Binder design against a Methylococcales peptidyl-prolyl isomerase

The target is a peptidyl-prolyl cis-trans isomerase from Methylococcales.

Target sequence: MLINRLFQLYIATVLIMTTNACSAPDSKQDPKQTLVQGEAFLTDNAAKPGVVKTPSGLQYQVISEGTGKKPAASDSVTVNYTGSLISGTVFDEGKGITFPLNAVISGWTEGVQLMSEGSRYRFFIPSALAYGEHGAGRVIPPNAALIFDIDLIKVNR

Starting minibinder: SMSPFEELLEILEKAIDGELSKEEFYEELIKFIEKWLNKYIFIHRFKQKFEELYKEGADIEKFIDAAEEFAMYLA

Computed backbone of the complex, before any changes:
Amino acid sequence: MLINRLFQLYIATVLIMTTNACSAPDSKQDPKQTLVQGEAFLTDNAAKPGVVKTPSGLQYQVISEGTGKKPAASDSVTVNYTGSLISGTVFDEGKGITFPLNAVISGWTEGVQLMSEGSRYRFFIPSALAYGEHGAGRVIPPNAALIFDIDLIKVNR
Amino acid sequence: SMSPFEELLEILEKAIDGELSKEEFYEELIKFIEKWLNKYIFIHRFKQKFEELYKEGADIEKFIDAAEEFAMYLA
């Protein structure tokens, strides 16, 4: 029934907002604290063996290197990915998802061009190369640094 | 100005109210997605989901279910 679905959407939205406000304090953390925690994480992470920091501030670790071609910014790519906050909270994942590289966050645009087809990389992305001060809906807080595990399955020219 | 969440809810309400055919709902979803394409990584996953549902000839209830999930990410 139409009214029931709209009411369920409204109730679910209100419950999510109220439970997050009442029972999920970390999702409402001060954006300045989130920025400082992200910067501290990235500083410590840059010192770890196998982590490379690029001039932009993007950090990555090669988990396994593929043998195929590298994409250009104008290409589309098909990937498996998992995105998480530095807390370990997973906010998104996908399998066999195709992205135009020029239509994603800049950390992805730069980072995936480093990968050969068949590679698996872990990216550690400063908020300035992700969603910045505004975040993304309720899943990514303002100033959040992000971690992405990416399998580059295919480069589509 | 209207948030992406509020914008998607308006499209959803029209579909639930029966004001949009499945084809019209799909077109509105893709237009909404294209407007916000560079804002969210998860939006690309939902774009692919709607495109797959359309190619498969899924009924409108499957589109509504997927759109409701998408709305939760924007809330």

Every structure and every effect on binding described here comes from computation, with nothing measured at the bench.

1. Q: What does R45->H do in the binder's third helix? A: It is predicted to diminish binding. R45 forms a salt bridge with target D92, hydrogen-bonds to the backbone of target E93 and rests against target I97. The variant cannot be placed reliably, but a shorter, mostly neutral histidine would probably struggle to keep those polar links.

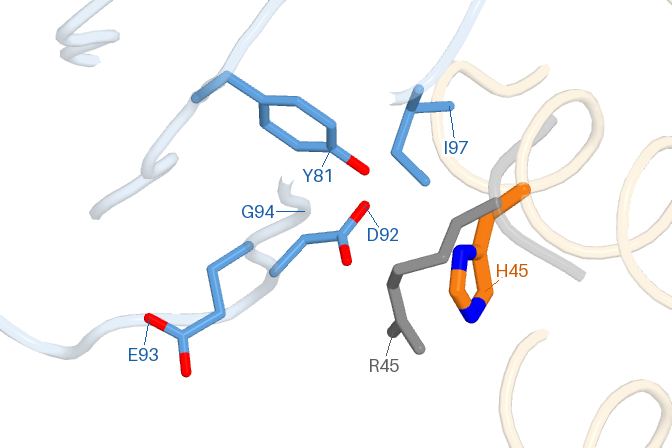
Binder R45->H near target D92, E93 and I97, with the old side chain gray, the new one orange and target residues blue. Dashes in these pictures mark polar contacts in a single prediction; the text counts only contacts that most of the models share.

2. Q: How does I41->P/R45->I fare in the same helix? A: It ranks worse than the start. Binder I41 sits among target Y81, F99, V104, I105, W108 and F148, with its backbone hydrogen-bonded to target Y131. No dependable pose emerges. Proline may distort that backbone, and isoleucine cannot replace R45's salt bridge, so either could be responsible.

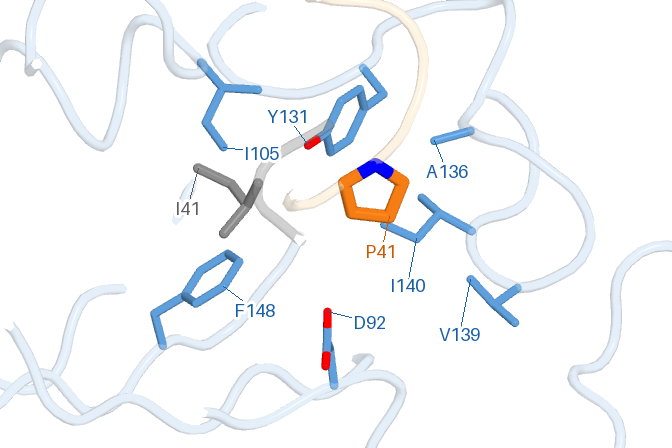
Binder I41->P with target I105, Y131 and F148.

3. Q: What about F42->N/Y73->F? A: The pair is expected to hurt. The backbone of binder F42 hydrogen-bonds to target D92, while Y73, in the fourth helix, only grazes the target around D92 and V139. The new contacts are uncertain, leaving the loss of a ring at 42 and of a hydroxyl at 73 as possible causes.

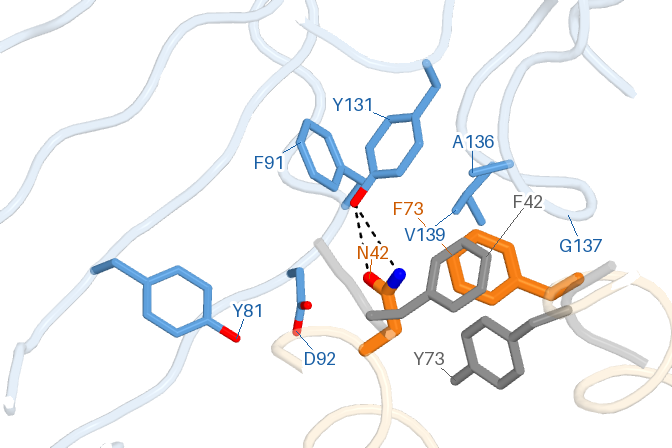
Binder F42->N and Y73->F near target F91, D92 and V139.

4. Q: What follows from H44->L/Y73->I? A: The modelled interface deteriorates. Binder H44 lies against target F99, A103 and V104 and hydrogen-bonds to the A103 backbone. A leucine side chain cannot make that bond, which may matter, though the pose is unresolved and the replacement at 73 could contribute.

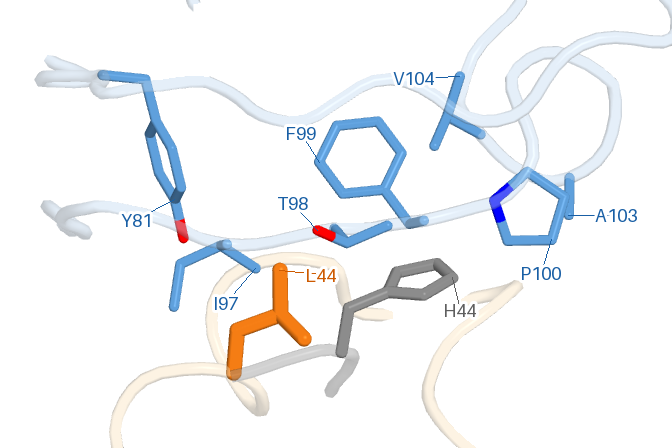
Binder H44->L beside target F99, A103 and V104.

5. Q: How does D17->N/Y73->M compare with the start? A: It ranks better and becomes the incumbent. Where tyrosine made glancing contact, binder M73 settles against target D92 and V139 and forms a backbone-to-backbone hydrogen bond with target R138. Meanwhile, binder position 17 lets go of target L2, and H44 loses its packing against target A103 and V104. Flexible methionine plausibly fits this spot better, but its effect is not isolated.

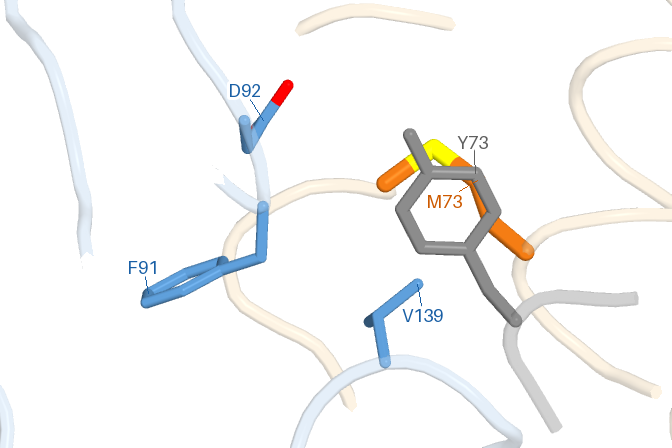
Binder Y73->M with target F91, D92 and V139.

6. Q: What happens with S3->E/F42->W? A: Binding is predicted to diminish. Binder S3, in a loop, has no lasting target contact, whereas F42 now leans on target D92 and V139. Tryptophan could be too bulky there, although the variant gives no trustworthy pose to check.

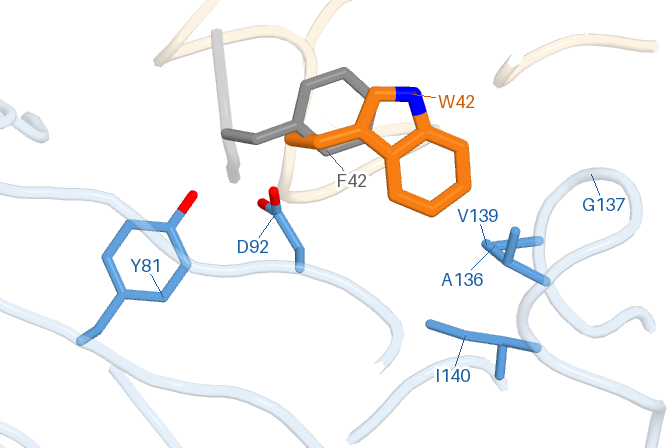
Binder F42->W near target Y81, D92 and V139.

7. Q: And F5->M/F42->L? A: This pair ranks far worse, and its placement is uncertain. Leucine may cover target D92 and V139 less well than the flat ring of binder F42. F5, in the first helix, has no stable hold on the target, but replacing it might disturb the binder's own fold.

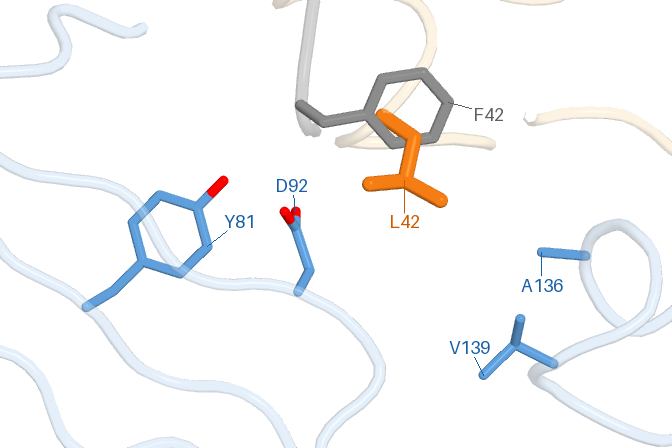
Binder F42->L beside target D92, A136 and V139.

8. Q: What is the effect of L9->F/K39->R? A: It is expected to hurt. Binder L9 makes no consistent target contact in the incumbent, and K39, in the second helix, just brushes target Y131. With no reliable pose for the variant, these sparse contacts do not explain the result.

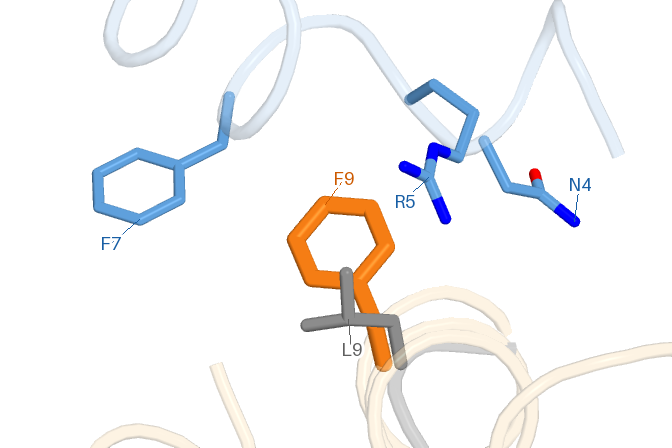
Binder L9->F, laid onto the earlier design's pose, near target N4, R5 and F7.

9. Q: What does F70->L do in the fourth helix? A: It is predicted to boost binding greatly, and it joins the incumbent. Neither side chain steadily touches the target, although binder R45 gains packing against target D92. The smaller leucine may let the binder's helices settle differently, an indirect effect that the contacts alone cannot establish.

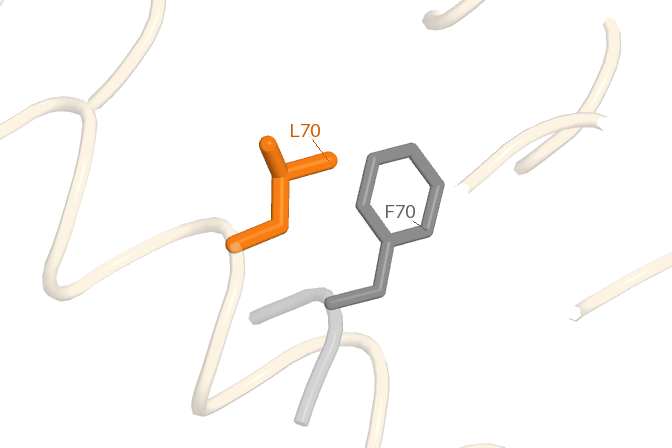
Binder F70->L, with no target residue close enough to draw.

10. Q: Where does I16->Y/M73->Q rank? A: Far worse than the incumbent. Binder I16 nestles against L2, R5 and L6 in the target's N-terminal helix, and binder M73 against target D92 and V139. The new arrangement is unresolved, but tyrosine could crowd the first patch, and glutamine may be too polar for the second.

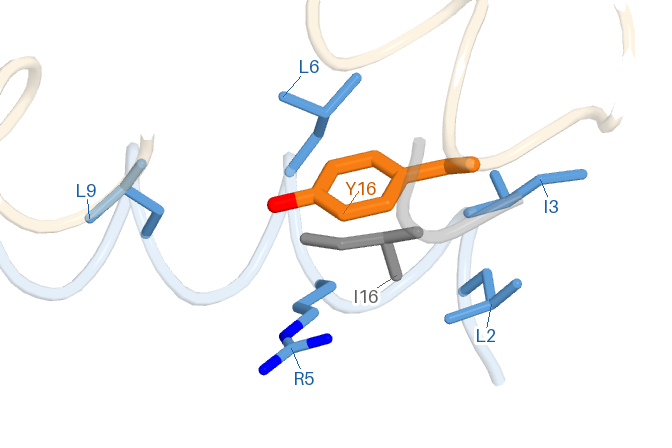
Binder I16->Y with target L2, R5 and L6.

11. Q: How does the second helix take N38->P? A: The modelled interface deteriorates sharply. Binder N38 rests on target A103, which proline scarcely reaches, and binder I16 also loses contact with target L2. Proline has a constrained backbone and no amide hydrogen, so it may distort the helix and shift more distant contacts.

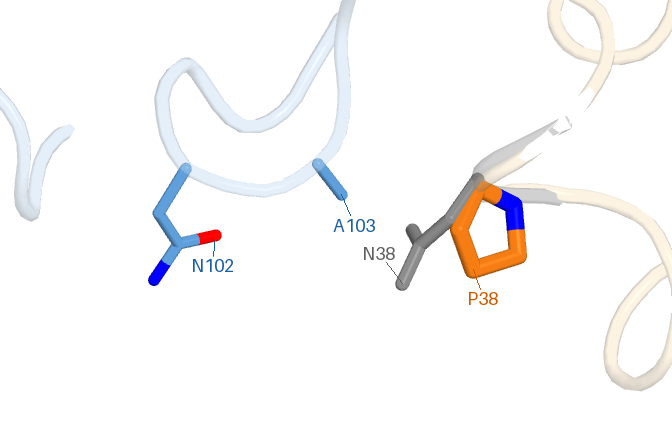
Binder N38->P beside target N102 and A103.

12. Q: What comes of A75->T at the binder's C-terminus? A: It is expected to hurt a great deal. Alanine lightly touches target M17 and R138, while threonine lies against target T13. Elsewhere, packing is lost between binder I41 and target Y131, and between binder M73 and target D92. The branched side chain may gain its contact by nudging the binder off more valuable ones.

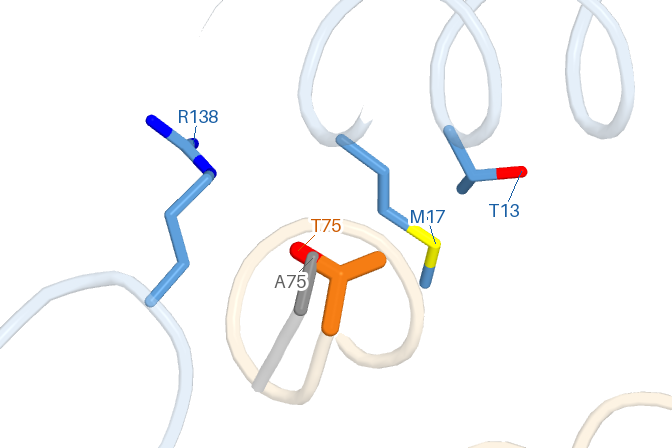
Binder A75->T near target T13, M17 and R138.

13. Q: What does I41->S do on its own? A: It is predicted to diminish binding severely. In the incumbent, I41 fits among target F99, V104, W108, Y131 and F148. Serine is probably too small to engage this largely hydrophobic pocket, though the variant cannot be positioned with confidence.

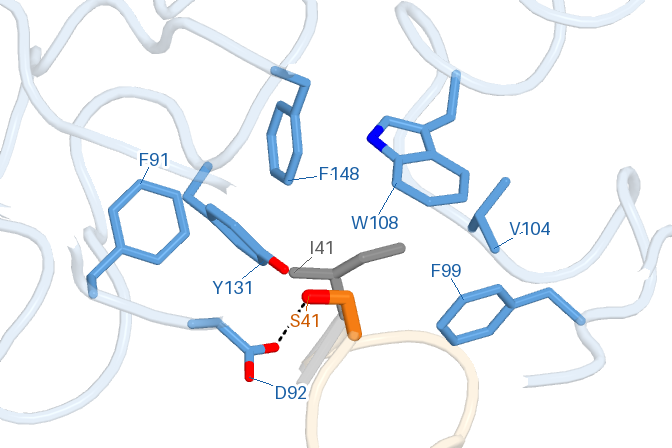
Binder I41->S with target F99, V104, W108, Y131 and F148.

14. Q: How does K39->R/I41->N fare? A: The modelled interface improves, and both replacements are carried forward. Binder R39 hydrogen-bonds to the backbone of target G135, where lysine only skimmed target Y131. N41 gives up isoleucine's aromatic neighbours but lies against target V104 and I105, hydrogen-bonds to the I105 backbone and keeps its own backbone bond to Y131. Binder M72 also gains target A12, while R45 loses its packing against target D92. The new hydrogen bonds may outweigh the lost packing, but neither replacement earns sole credit, and R39 ranked worse alongside L9->F in trial 8.

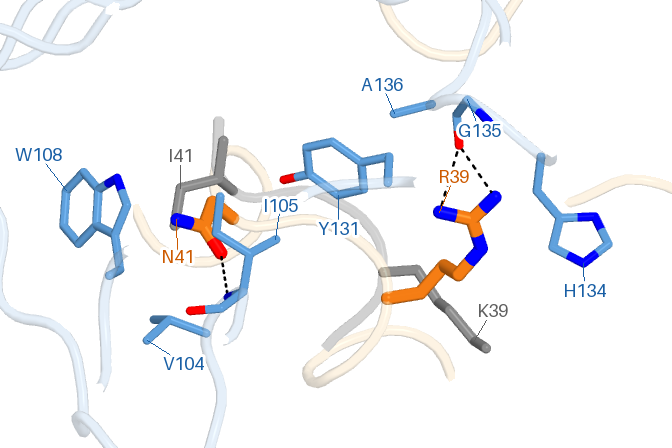
Binder K39->R and I41->N near target V104, I105, Y131 and G135.

15. Q: What about Y40->F, in the loop between those positions? A: Predicted binding is essentially unchanged, so the incumbent stays. Either ring rests on target A136, and binder H44 regains packing against target A103. The tyrosine hydroxyl therefore appears dispensable.

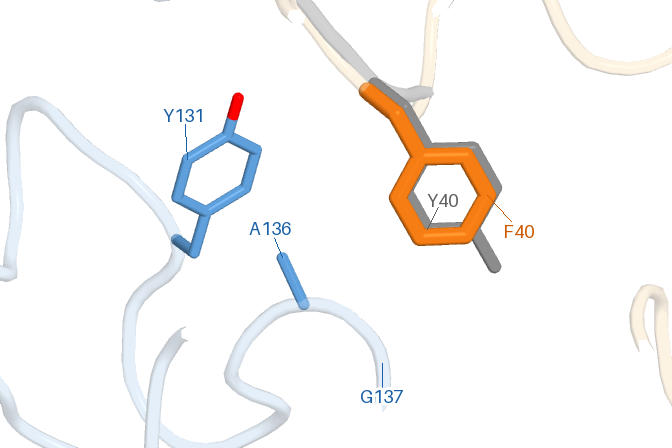
Binder Y40->F beside target Y131, A136 and G137.

16. Q: What happens with N17->S/Y40->N? A: The variant ranks far worse. Binder position 17 loses a faint contact with target L6. Position 40 leaves target A136 for Y131 and a backbone-to-backbone bond with A103, and binder R39 swaps target G135 for V104 and T109. Binder N38 and M72 lose their packing on target A103 and A12, respectively. This reshuffling suggests that a ring at 40 helps hold the loop in place.

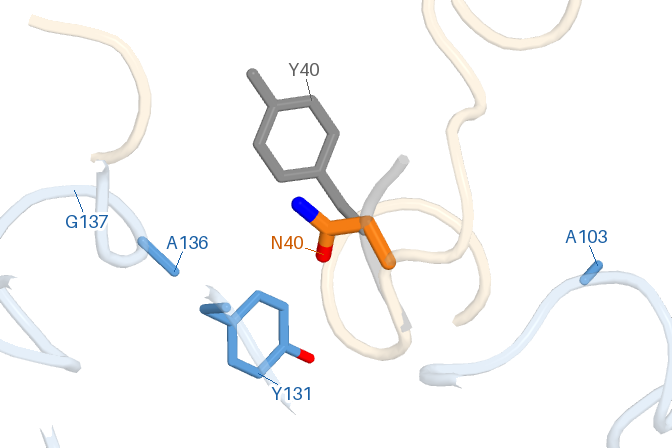
Binder Y40->N with target A103, Y131 and A136.

17. Q: How does L9->F/E68->K compare? A: It ranks about level with the incumbent and is not kept. Binder position 9 moves from target L9 to target F7 and Q8. The salt bridges from binder E68 and E61 to target R5 disappear, and binder I16 loses target L2 and R5, while H44 gains packing against target A103. Either the new packing compensates or those bridges contribute little.

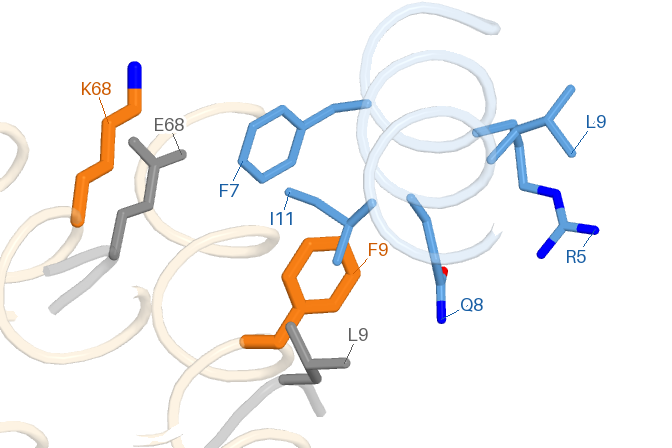
Binder L9->F and E68->K near target R5, F7, Q8 and L9.

18. Q: What is the effect of N41->A/E68->Y? A: It is expected to hurt badly. Alanine cannot reproduce binder N41's side-chain hydrogen bond to target I105, and tyrosine cannot keep E68's salt bridge to target R5. The pose is uncertain, but since trial 17 tolerates losing that bridge, position 41 is the likelier cause.

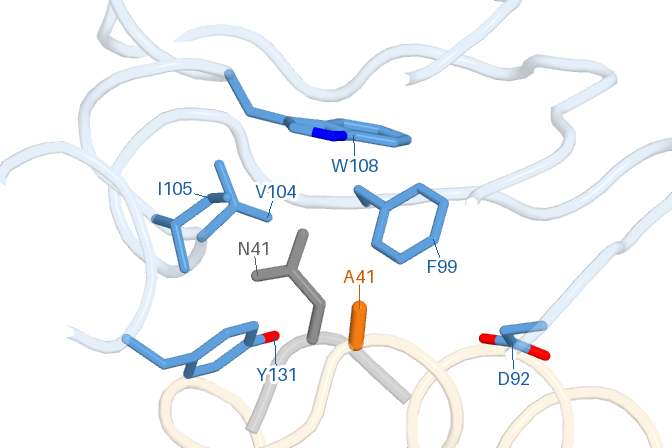
Binder N41->A with target V104, I105, W108 and Y131.

The best design overall is the incumbent from trial 14. It carries D17->N/K39->R/I41->N/F70->L/Y73->M, ranks far better than the start and has a confidently predicted interface.

Final sequence: SMSPFEELLEILEKAINGELSKEEFYEELIKFIEKWLNRYNFIHRFKQKFEELYKEGADIEKFIDAAEELAMMLA

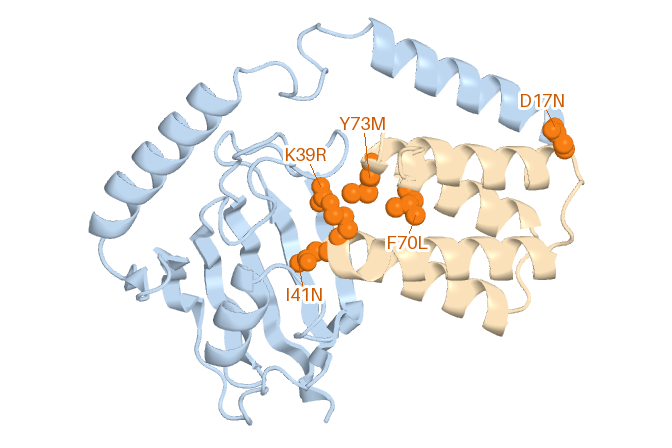
The whole final complex, with the target pale blue, the binder pale orange and side chains that differ from the start as orange spheres.

What does this target want from a binder? The predictions favor an interface centred on binder positions 38 to 48, combining packing with hydrogen bonds to the target's backbone. Binder R39, N41, H44 and R45 bond to the backbone at target G135, I105, A103 and E93, respectively, and Q48 reaches target G96 and T98. R45 also supplies a positive charge for target D92. Position 41 seems to need a side chain of some reach, either isoleucine or, paired with R39, asparagine. Tyrosine or phenylalanine suits position 40, and phenylalanine is preferred at 42, although its alternatives all come with a second replacement.

In the binder's fourth helix, the predictions favor methionine at 73, against target D92 and V139, and leucine at 70, which appears to act indirectly. Hydrophobic binder L9 and I16 meet the target's N-terminal helix, where acidic binder E61, D65 and E68 pair with target R5, though the bridges from 61 and 68 look replaceable.

The clearest things to avoid, each ranking worse on its own, are proline at binder position 38, serine at 41, histidine at 45 and threonine at 75. Paired replacements also argue, less firmly, against removing the ring at 40 or 42, putting leucine at 44 or putting tyrosine at 16.